# Mutations at the interface between a nanobody and a nucleotidyl transferase domain

The target was a bacterial polymerase nucleotidyl transferase domain-containing protein, and the sequence used may represent a single domain. Its binding site spanned helices, a strand and adjoining loops. No binder was made or assayed, and all structures and outcomes were computed.

Target sequence: MVDESIVTVVRQYLQTLVERGIPVRYGVIFGSQASGHPNTWSDIDLLVVSPRFDYERRREDVNLLWHIAARTDSRIEPIAVGQRQFEEDDSSAIIEIARREGQKIPLAD

Starting nanobody (VHH): QLQLVESGGGLVQAGGSMRLSCAASRNTYDGVMGWHRQAPGKQRELVAKIAYESATYADSVKGRFTISRDNTKNTVYLQMNSLKVEDTAVYYCAAKNSELLREYWGQGTQVTVSS

Predicted structure:
């Protein structure tokens, strides 16, 4: 179970991305925060799921994800993922782990 | 496999400066690289990390340390200024591959700050 304070800051982060023009559908917290076994790095691993990332994954978009993370909570380590990619890709270990063990974070409660 | 090789450690007097380098065997631009340190009797702690153009620092080193990246050489640097005795530690280069969520660590380099 992901701690509520982490869920709150991730939701704020995702909302900020939407305000900045990234059409985010939801986030997925995975990795050590989702499993309850934080490692030495102990960051918030986050998929940022958006249909935009099915069409193109521009350096400017990824740089914005990291820029906003640094300004919101620097523990956030975002990965841009397409919506169809998240739903259908069976070739990525990260996506399979996130589907199995991750906690989906909608933009609103 | 990603391999990380640190260099630049050694002995320095308090108030001095030192630059650490970490060469990666492969391009790491799509991930995060950073420096951690472990002082005797303490747990390993994050010192600085860099992802794309965004850098993050531990509070204890802000304003004194700077992390930078040269993507043409697959190398990350830690410039350490105004060194204090409490900065004495083994410094480890680390990288996190976003595809596998795998942590990669160098062997470490000793930094000793004498008064």
């Amino acid at each position: 179970m992901v701690d509520e304070s982490i869920v709150t800051v991730v939701r704020q982060y995702l909302q900020t991305l939407v305000e900045r023009g990234i059409p985010v559908r939801y986030g997925v917290i995975f990795g050590s925060q989702a499993s309850g076994h934080p490692n030495t790095w102990s960051d918030i691993d986050l998929l940022v799921v958006s249909p935009r990332f099915d069409y193109e994954r521009r350096r400017e978009d990824v740089n914005l994800l990291w820029h906003i993370a640094a300004r919101t909570d620097s523990r956030i380590e975002p990965i841009a993922v397409g919506q169809r990619q998240f739903e259908e890709d069976d070739s990525s270990a990260i996506i399979e782990i996130a589907r199995r063990e991750g906690q989906k974070i909608p933009l609103a409660d | 496999q990603l391999q990380l090789v640190e260099s630049g450690g050694g002995l320095v007097q308090a108030g001095g400066s030192m630059r650490l380098s970490c060469a990666a065997s492969r391009n790491t631009y799509d991930g995060v690289m950073g420096w951690h340190r472990q002082a005797p009797g303490k747990q390993r702690e994050l010192v600085a990390k860099i992802a794309y153009e965004s850098a993050t620092y531990a509070d204890s080193v802000k304003g004194r340390f700077t992390i930078s990246r040269d993507n043409t050489k697959n190398t990350v640097y830690l410039q350490m200024n105004s060194l204090k005795v409490e900065d004495t530690a083994v410094y480890y280069c680390a990288a996190k591959n976003s595809e596998l969520l795998r942590e990669y660590w160098g062997q470490g380099t000793q930094v000793t700050v004498s008064s």

Residues were numbered sequentially along each chain, without an antibody scheme. The target site offered aromatic and aliphatic surfaces (W41, V62, W66, I79, I94), acidic groups (D43, D45, E77) and arginines (R57, R59). Each candidate was made from and compared with the running best, initially the starting nanobody. All mutations were in the binder.

## The region around target W41

Candidate 1 combined A to I at position 94 with K to V at position 96. Both original CDR3 residues lay against target W41, and K96 also formed salt bridges with target D45 and E77. Predicted affinity was lowered, and no reliable binding pose emerged. Valine cannot pair with carboxylates, and isoleucine may have crowded the tryptophan.

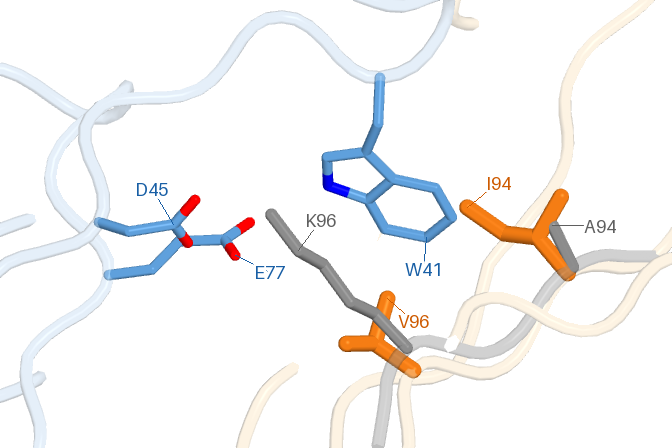
K to V at position 96 and A to I at position 94 are overlaid on the earlier pose near target W41, D45 and E77, with old side chains gray, new ones orange and target residues blue. Throughout, dashed lines are the polar contacts of just the one model drawn; the discussion ignores those that don't recur across predictions.

Candidate 2 carried A to Y at position 95, K to R at position 96 and E to T at position 99. K96 held its salt bridges, whereas A95 only grazed target W41, as E99 did target I94. The computed change in binding was a decrease. The binder could not be placed with confidence. Arginine preserved the charge, so its broader shape or either accompanying mutation may have been responsible.

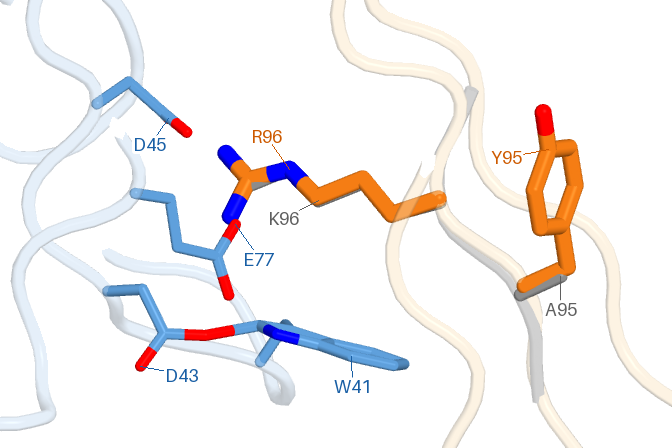
K to R at position 96 and A to Y at position 95 are overlaid on the earlier pose near target W41, D43, D45 and E77.

Candidate 3 introduced V to A at position 32 in CDR1 and E to D at position 53 in CDR2. V32 had rested on target W41, and E53 had brushed target N63. The binder was predicted to be neither appreciably tighter nor looser, and the starting design was retained. A32 met target W66, D53 hydrogen-bonded to target N63, and K96 gained a salt bridge with target D43. These additions may have offset the lost valine packing.

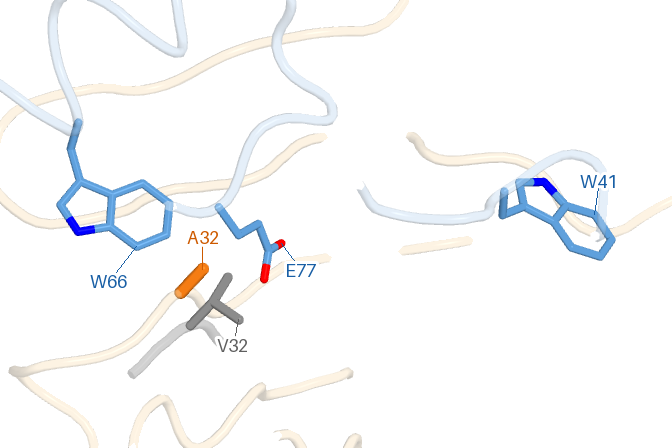
V to A at position 32 is shown with target W41, W66 and E77.

## CDR3 and the target strand

Candidate 4 combined S to Q at position 98 with E to Y at position 99. Both original residues had marginal contact with target I94, and S98 also with target I79. In the predictions it looked like an improvement, and it became the running best. Both new side chains packed against target I79, and Q98 hydrogen-bonded to the backbone of target E77. Binder L46, S54 and K96 gained contacts with target W41, W66 and D43, respectively. The larger residues probably covered the strand better, and removing a negative charge near an acidic site may also have helped.

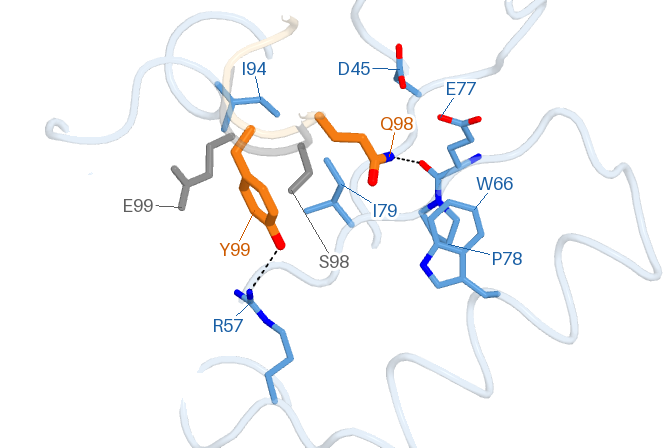
S to Q at position 98 and E to Y at position 99 are shown with target E77, I79 and I94.

Candidate 5 carried K to M at position 96 and Y to L at position 99. K96 had lain on target W41 and paired with target D43, D45 and E77, while Y99 had covered target I79. Predicted affinity was greatly lowered, with no dependable pose. Methionine approximates lysine's length without its charge, which suggested that packing alone was insufficient, although the lost tyrosine could also have mattered.

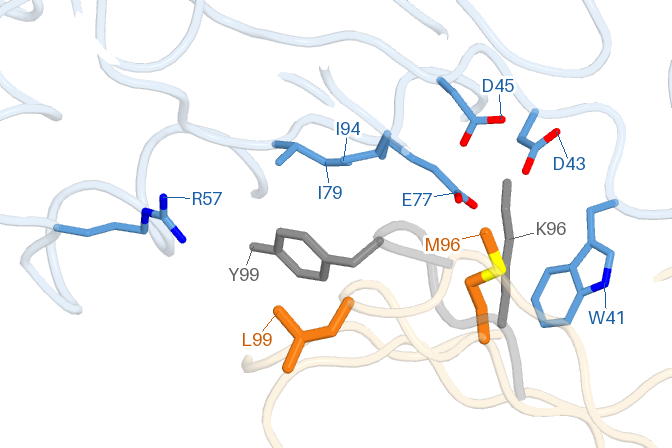
K to M at position 96 and Y to L at position 99 are overlaid on the earlier pose near target W41, E77 and I79.

Candidate 6 introduced A to V at position 94, K to V at position 96 and Y to H at position 99. Together the original residues had engaged target W41, the acidic cluster and target I79. The computed change in binding was a large decrease. The arrangement of the complex was uncertain, but leaving the target carboxylates without this lysine was again a plausible cause.

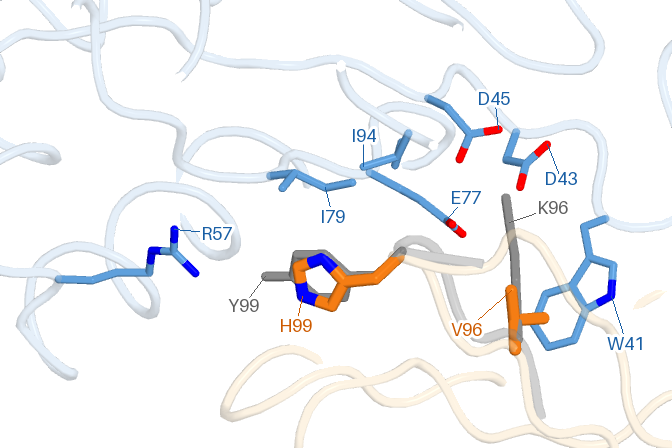
Y to H at position 99 and K to V at position 96 are overlaid on the earlier pose near target W41, E77 and I79.

## The helix around target W66 and its surroundings

Candidate 7 combined Y to I at position 52, S to R at position 54 and Y to N at position 99. In CDR2, Y52 had contacted target V62 and W66, and S54 the same tryptophan; Y99 had rested on target I79. The predicted result was a much looser binder with no settled pose. Removing two aromatic rings probably sacrificed packing, and arginine may have fitted poorly beside the helix.

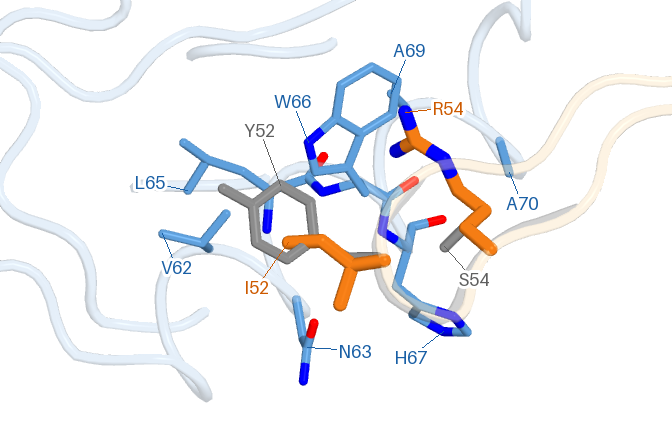
S to R at position 54 and Y to I at position 52 are overlaid on the earlier pose near target V62, W66 and A70.

Candidate 8 carried V to T at position 32, Y to F at position 52 and S to F at position 54. All three original residues had touched target W66, with V32 also reaching target W41 and Y52 target V62. As modelled, it was a step backward. F52 kept the tyrosine's partners and F54 extended to target H67 and A70, but T32 retained only target W41. Binder H36 and Q98 gained contacts with target T40 and D45, respectively, while binder E103 stopped packing against target W41. Poorer packing around the tryptophans may have outweighed the gains.

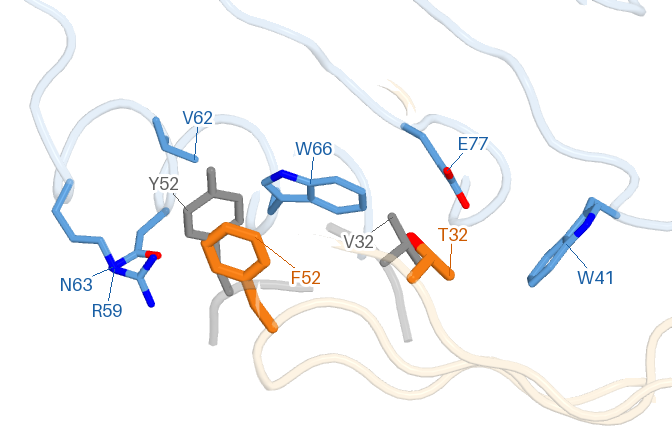
Y to F at position 52 and V to T at position 32 are shown with target W41, V62 and W66.

Candidate 9 introduced T to W at position 56 and Q to W at position 98. T56, in CDR2, had sat against target A70 and S74, while Q98 had engaged target I79 and the backbone of target E77. Predicted affinity was sharply lowered, and no trustworthy pose was obtained. Either indole may have been too bulky, and the glutamine's amide was no longer available for hydrogen bonding.

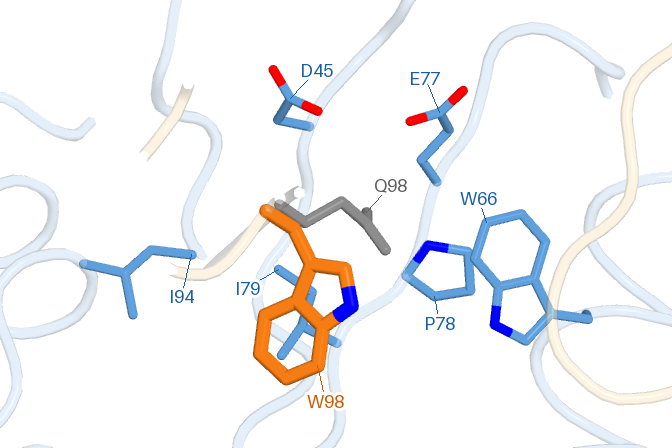
Q to W at position 98 is shown with target W66, E77, P78 and I79.

Candidate 10 combined E to S at position 53 with K to N at position 96. E53 had hydrogen-bonded to target N63, and K96 had joined target W41 and the acidic cluster. Computed binding showed a large decrease, leaving the new contacts undefined. Asparagine, being short and neutral, was probably unable to replace the lysine, and serine may have fallen short of the helix.

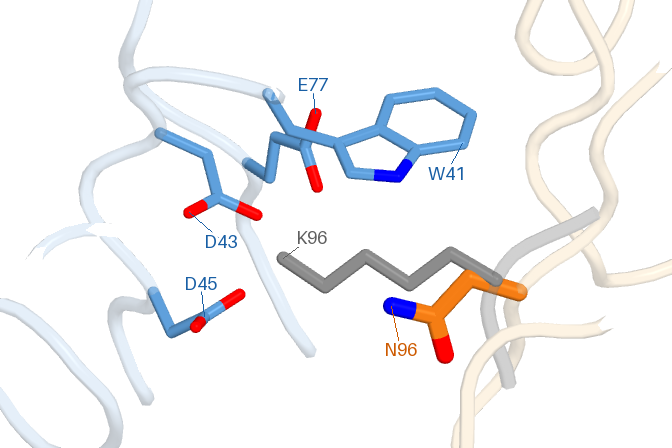
K to N at position 96 is overlaid on the earlier pose near target W41, D43, D45 and E77.

Candidate 11 carried Y to W at position 29 in CDR1 and K to E at position 49 in CDR2. Y29 had leaned on target R59, while K49 had paired with target E77 and hydrogen-bonded to the backbone of target S74. The binder was predicted to be far looser and could not be positioned reliably. Charge reversal likely turned attraction to target E77 into repulsion, although the larger ring's effect was not separated.

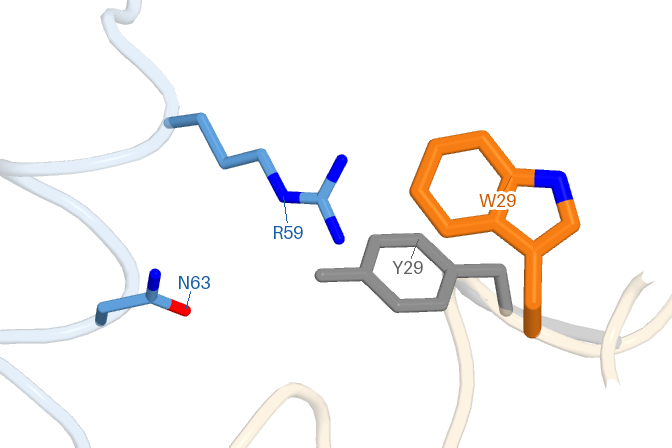
Y to W at position 29 is overlaid on the earlier pose near target R59 and N63.

Candidate 12 introduced N to D at position 97 and Q to S at position 98. N97 had no persistent target partner, whereas Q98 had engaged the strand at target E77 and I79. The predictions indicated a setback. S98 only skimmed target I79 and I94, D97 found no lasting partner, and binder L46 lost contact with target W41. Serine appeared too short to preserve the strand contacts, and the added negative charge may have contributed.

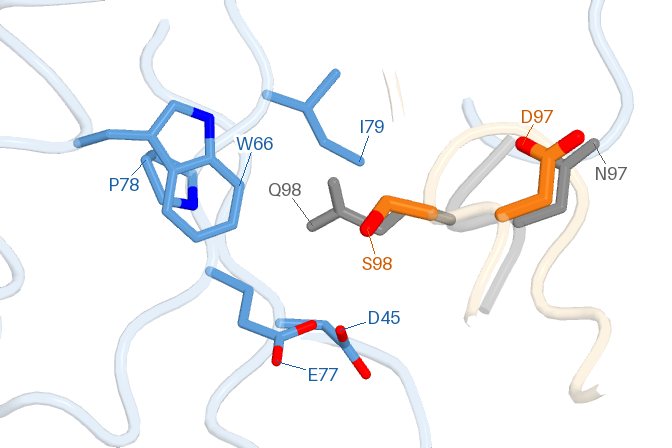
Q to S at position 98 and N to D at position 97 are shown with target D45, E77 and I79.

Candidate 13 combined Y to L at position 52 with E to Q at position 53. Y52 had covered target V62 and W66, and E53 had bonded to target N63. Expected affinity was lowered. L52 touched all three target residues, but Q53 made no stable contact and binder S54 left target W66. Leucine may have supported the loop against the helix less well than a flat ring.

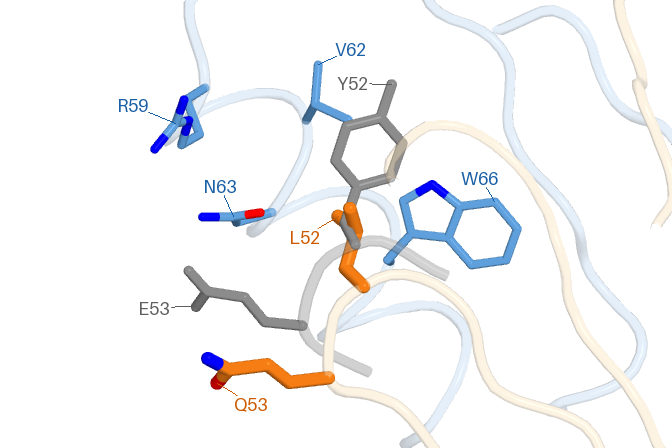
Y to L at position 52 and E to Q at position 53 are shown with target R59, V62, N63 and W66.

## The rim and centre of the interface

Candidate 14 carried Y to H at position 29, G to Y at position 31 and T to V at position 56. Y29 had contacted target R59, T56 had contacted target A70 and S74, and G31 had lacked a consistent partner. It was predicted to bind more tightly and became the running best. H29 scarcely reached target R59, Y31 had no regular contact, and V56 kept target S74. Binder H36 gained packing against target T40, and Q98 a hydrogen bond to the backbone of target P78. Binder K96 lost target D45, and binder E103 lost target N39 and W41. These exchanges did not clearly explain the gain; replacing glycine may have stiffened CDR1.

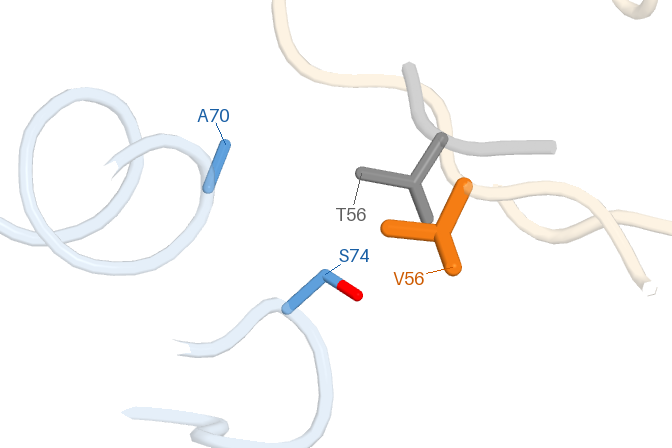
T to V at position 56 is shown with target A70 and S74.

Candidate 15 introduced K to R at position 49, A to S at position 51 and A to I at position 94. K49 and A94 had adjoined target W41, K49 had also paired with target E77, and A51 had faced target W66. As modelled, it was a large step backward, without a credible pose. Each mutation enlarged a side chain beside a target tryptophan, so crowding was a possible cause.

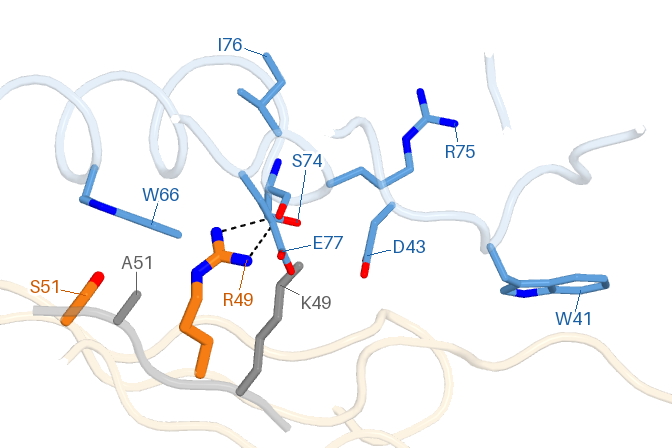
K to R at position 49 and A to S at position 51 are shown with target W41, W66, S74 and E77.

Candidate 16 combined K to H at position 96 with Q to S at position 98. K96 had engaged target W41, D43 and E77, and Q98 had engaged target W66, P78 and I79. Predicted affinity was lowered. H96 packed against and hydrogen-bonded to target W41 and E77, and S98 bonded to target D45. Binder V32 and H36 lost their packing against target W41 and T40, respectively. The new hydrogen bonds apparently did not compensate for the lost salt bridges and packing.

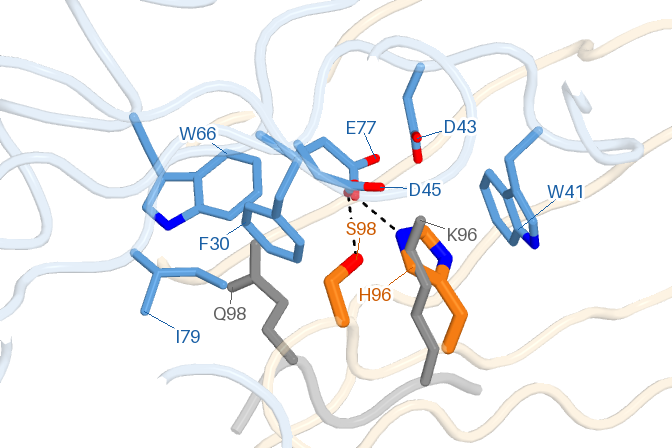
K to H at position 96 and Q to S at position 98 are shown with target W41, D45, E77 and I79.

Candidate 17 carried T to V at position 28 in CDR1 and R to L at position 102 in CDR3. Neither original residue had sustained contact with the target. The computed change in binding was an increase, and both mutations were kept. Neither new residue made a lasting contact, so the cause was unclear; altered loop conformation or overall charge was a possibility.

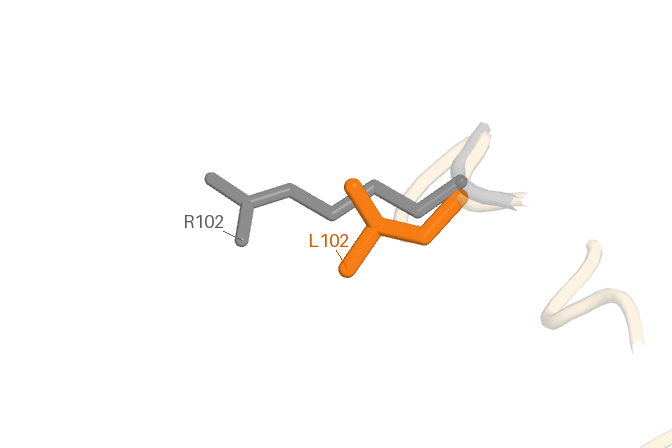
R to L at position 102 is shown, with no target residue near enough to be drawn.

## The interface as a whole

Candidate 17 was the best design overall. Its predicted binding was far better than that of the starting nanobody, and its interface was modelled with moderate confidence. It had acquired V28, H29, Y31, V56, Q98, Y99 and L102.

Final nanobody: QLQLVESGGGLVQAGGSMRLSCAASRNVHDYVMGWHRQAPGKQRELVAKIAYESAVYADSVKGRFTISRDNTKNTVYLQMNSLKVEDTAVYYCAAKNQYLLLEYWGQGTQVTVSS

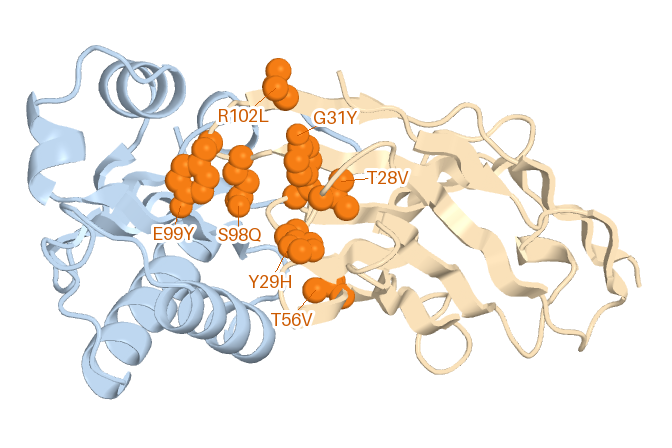
The final complex is shown with the target pale blue, the binder pale orange and side chains differing from the start as orange spheres.

The predictions favored lysines at binder positions 49 and 96, whose aliphatic stems lay against target W41 while their charged ends paired with target E77 and, for K96, target D43. They also favored keeping alanine at positions 51 and 94 beside the target tryptophans, and tyrosine at position 52 along the helix. In the best design, binder V32 spanned both tryptophans, framework H36 and R44 met target T40, binder D30 paired with target R59, and binder L101 covered target A93 and I94.

At the strand, the predictions favored a long polar residue at position 98 and an aromatic one at position 99. Q98 and Y99 both covered target I79, and Y99 ultimately hydrogen-bonded to target R57 and the backbone of target A80.

Because mutations always came in groups, each single-position preference remained an inference. Overall, the predictions disfavored replacing either lysine, even with arginine, exchanging Y52, shortening Q98, or introducing bulky side chains at binder positions 54, 56 and 94.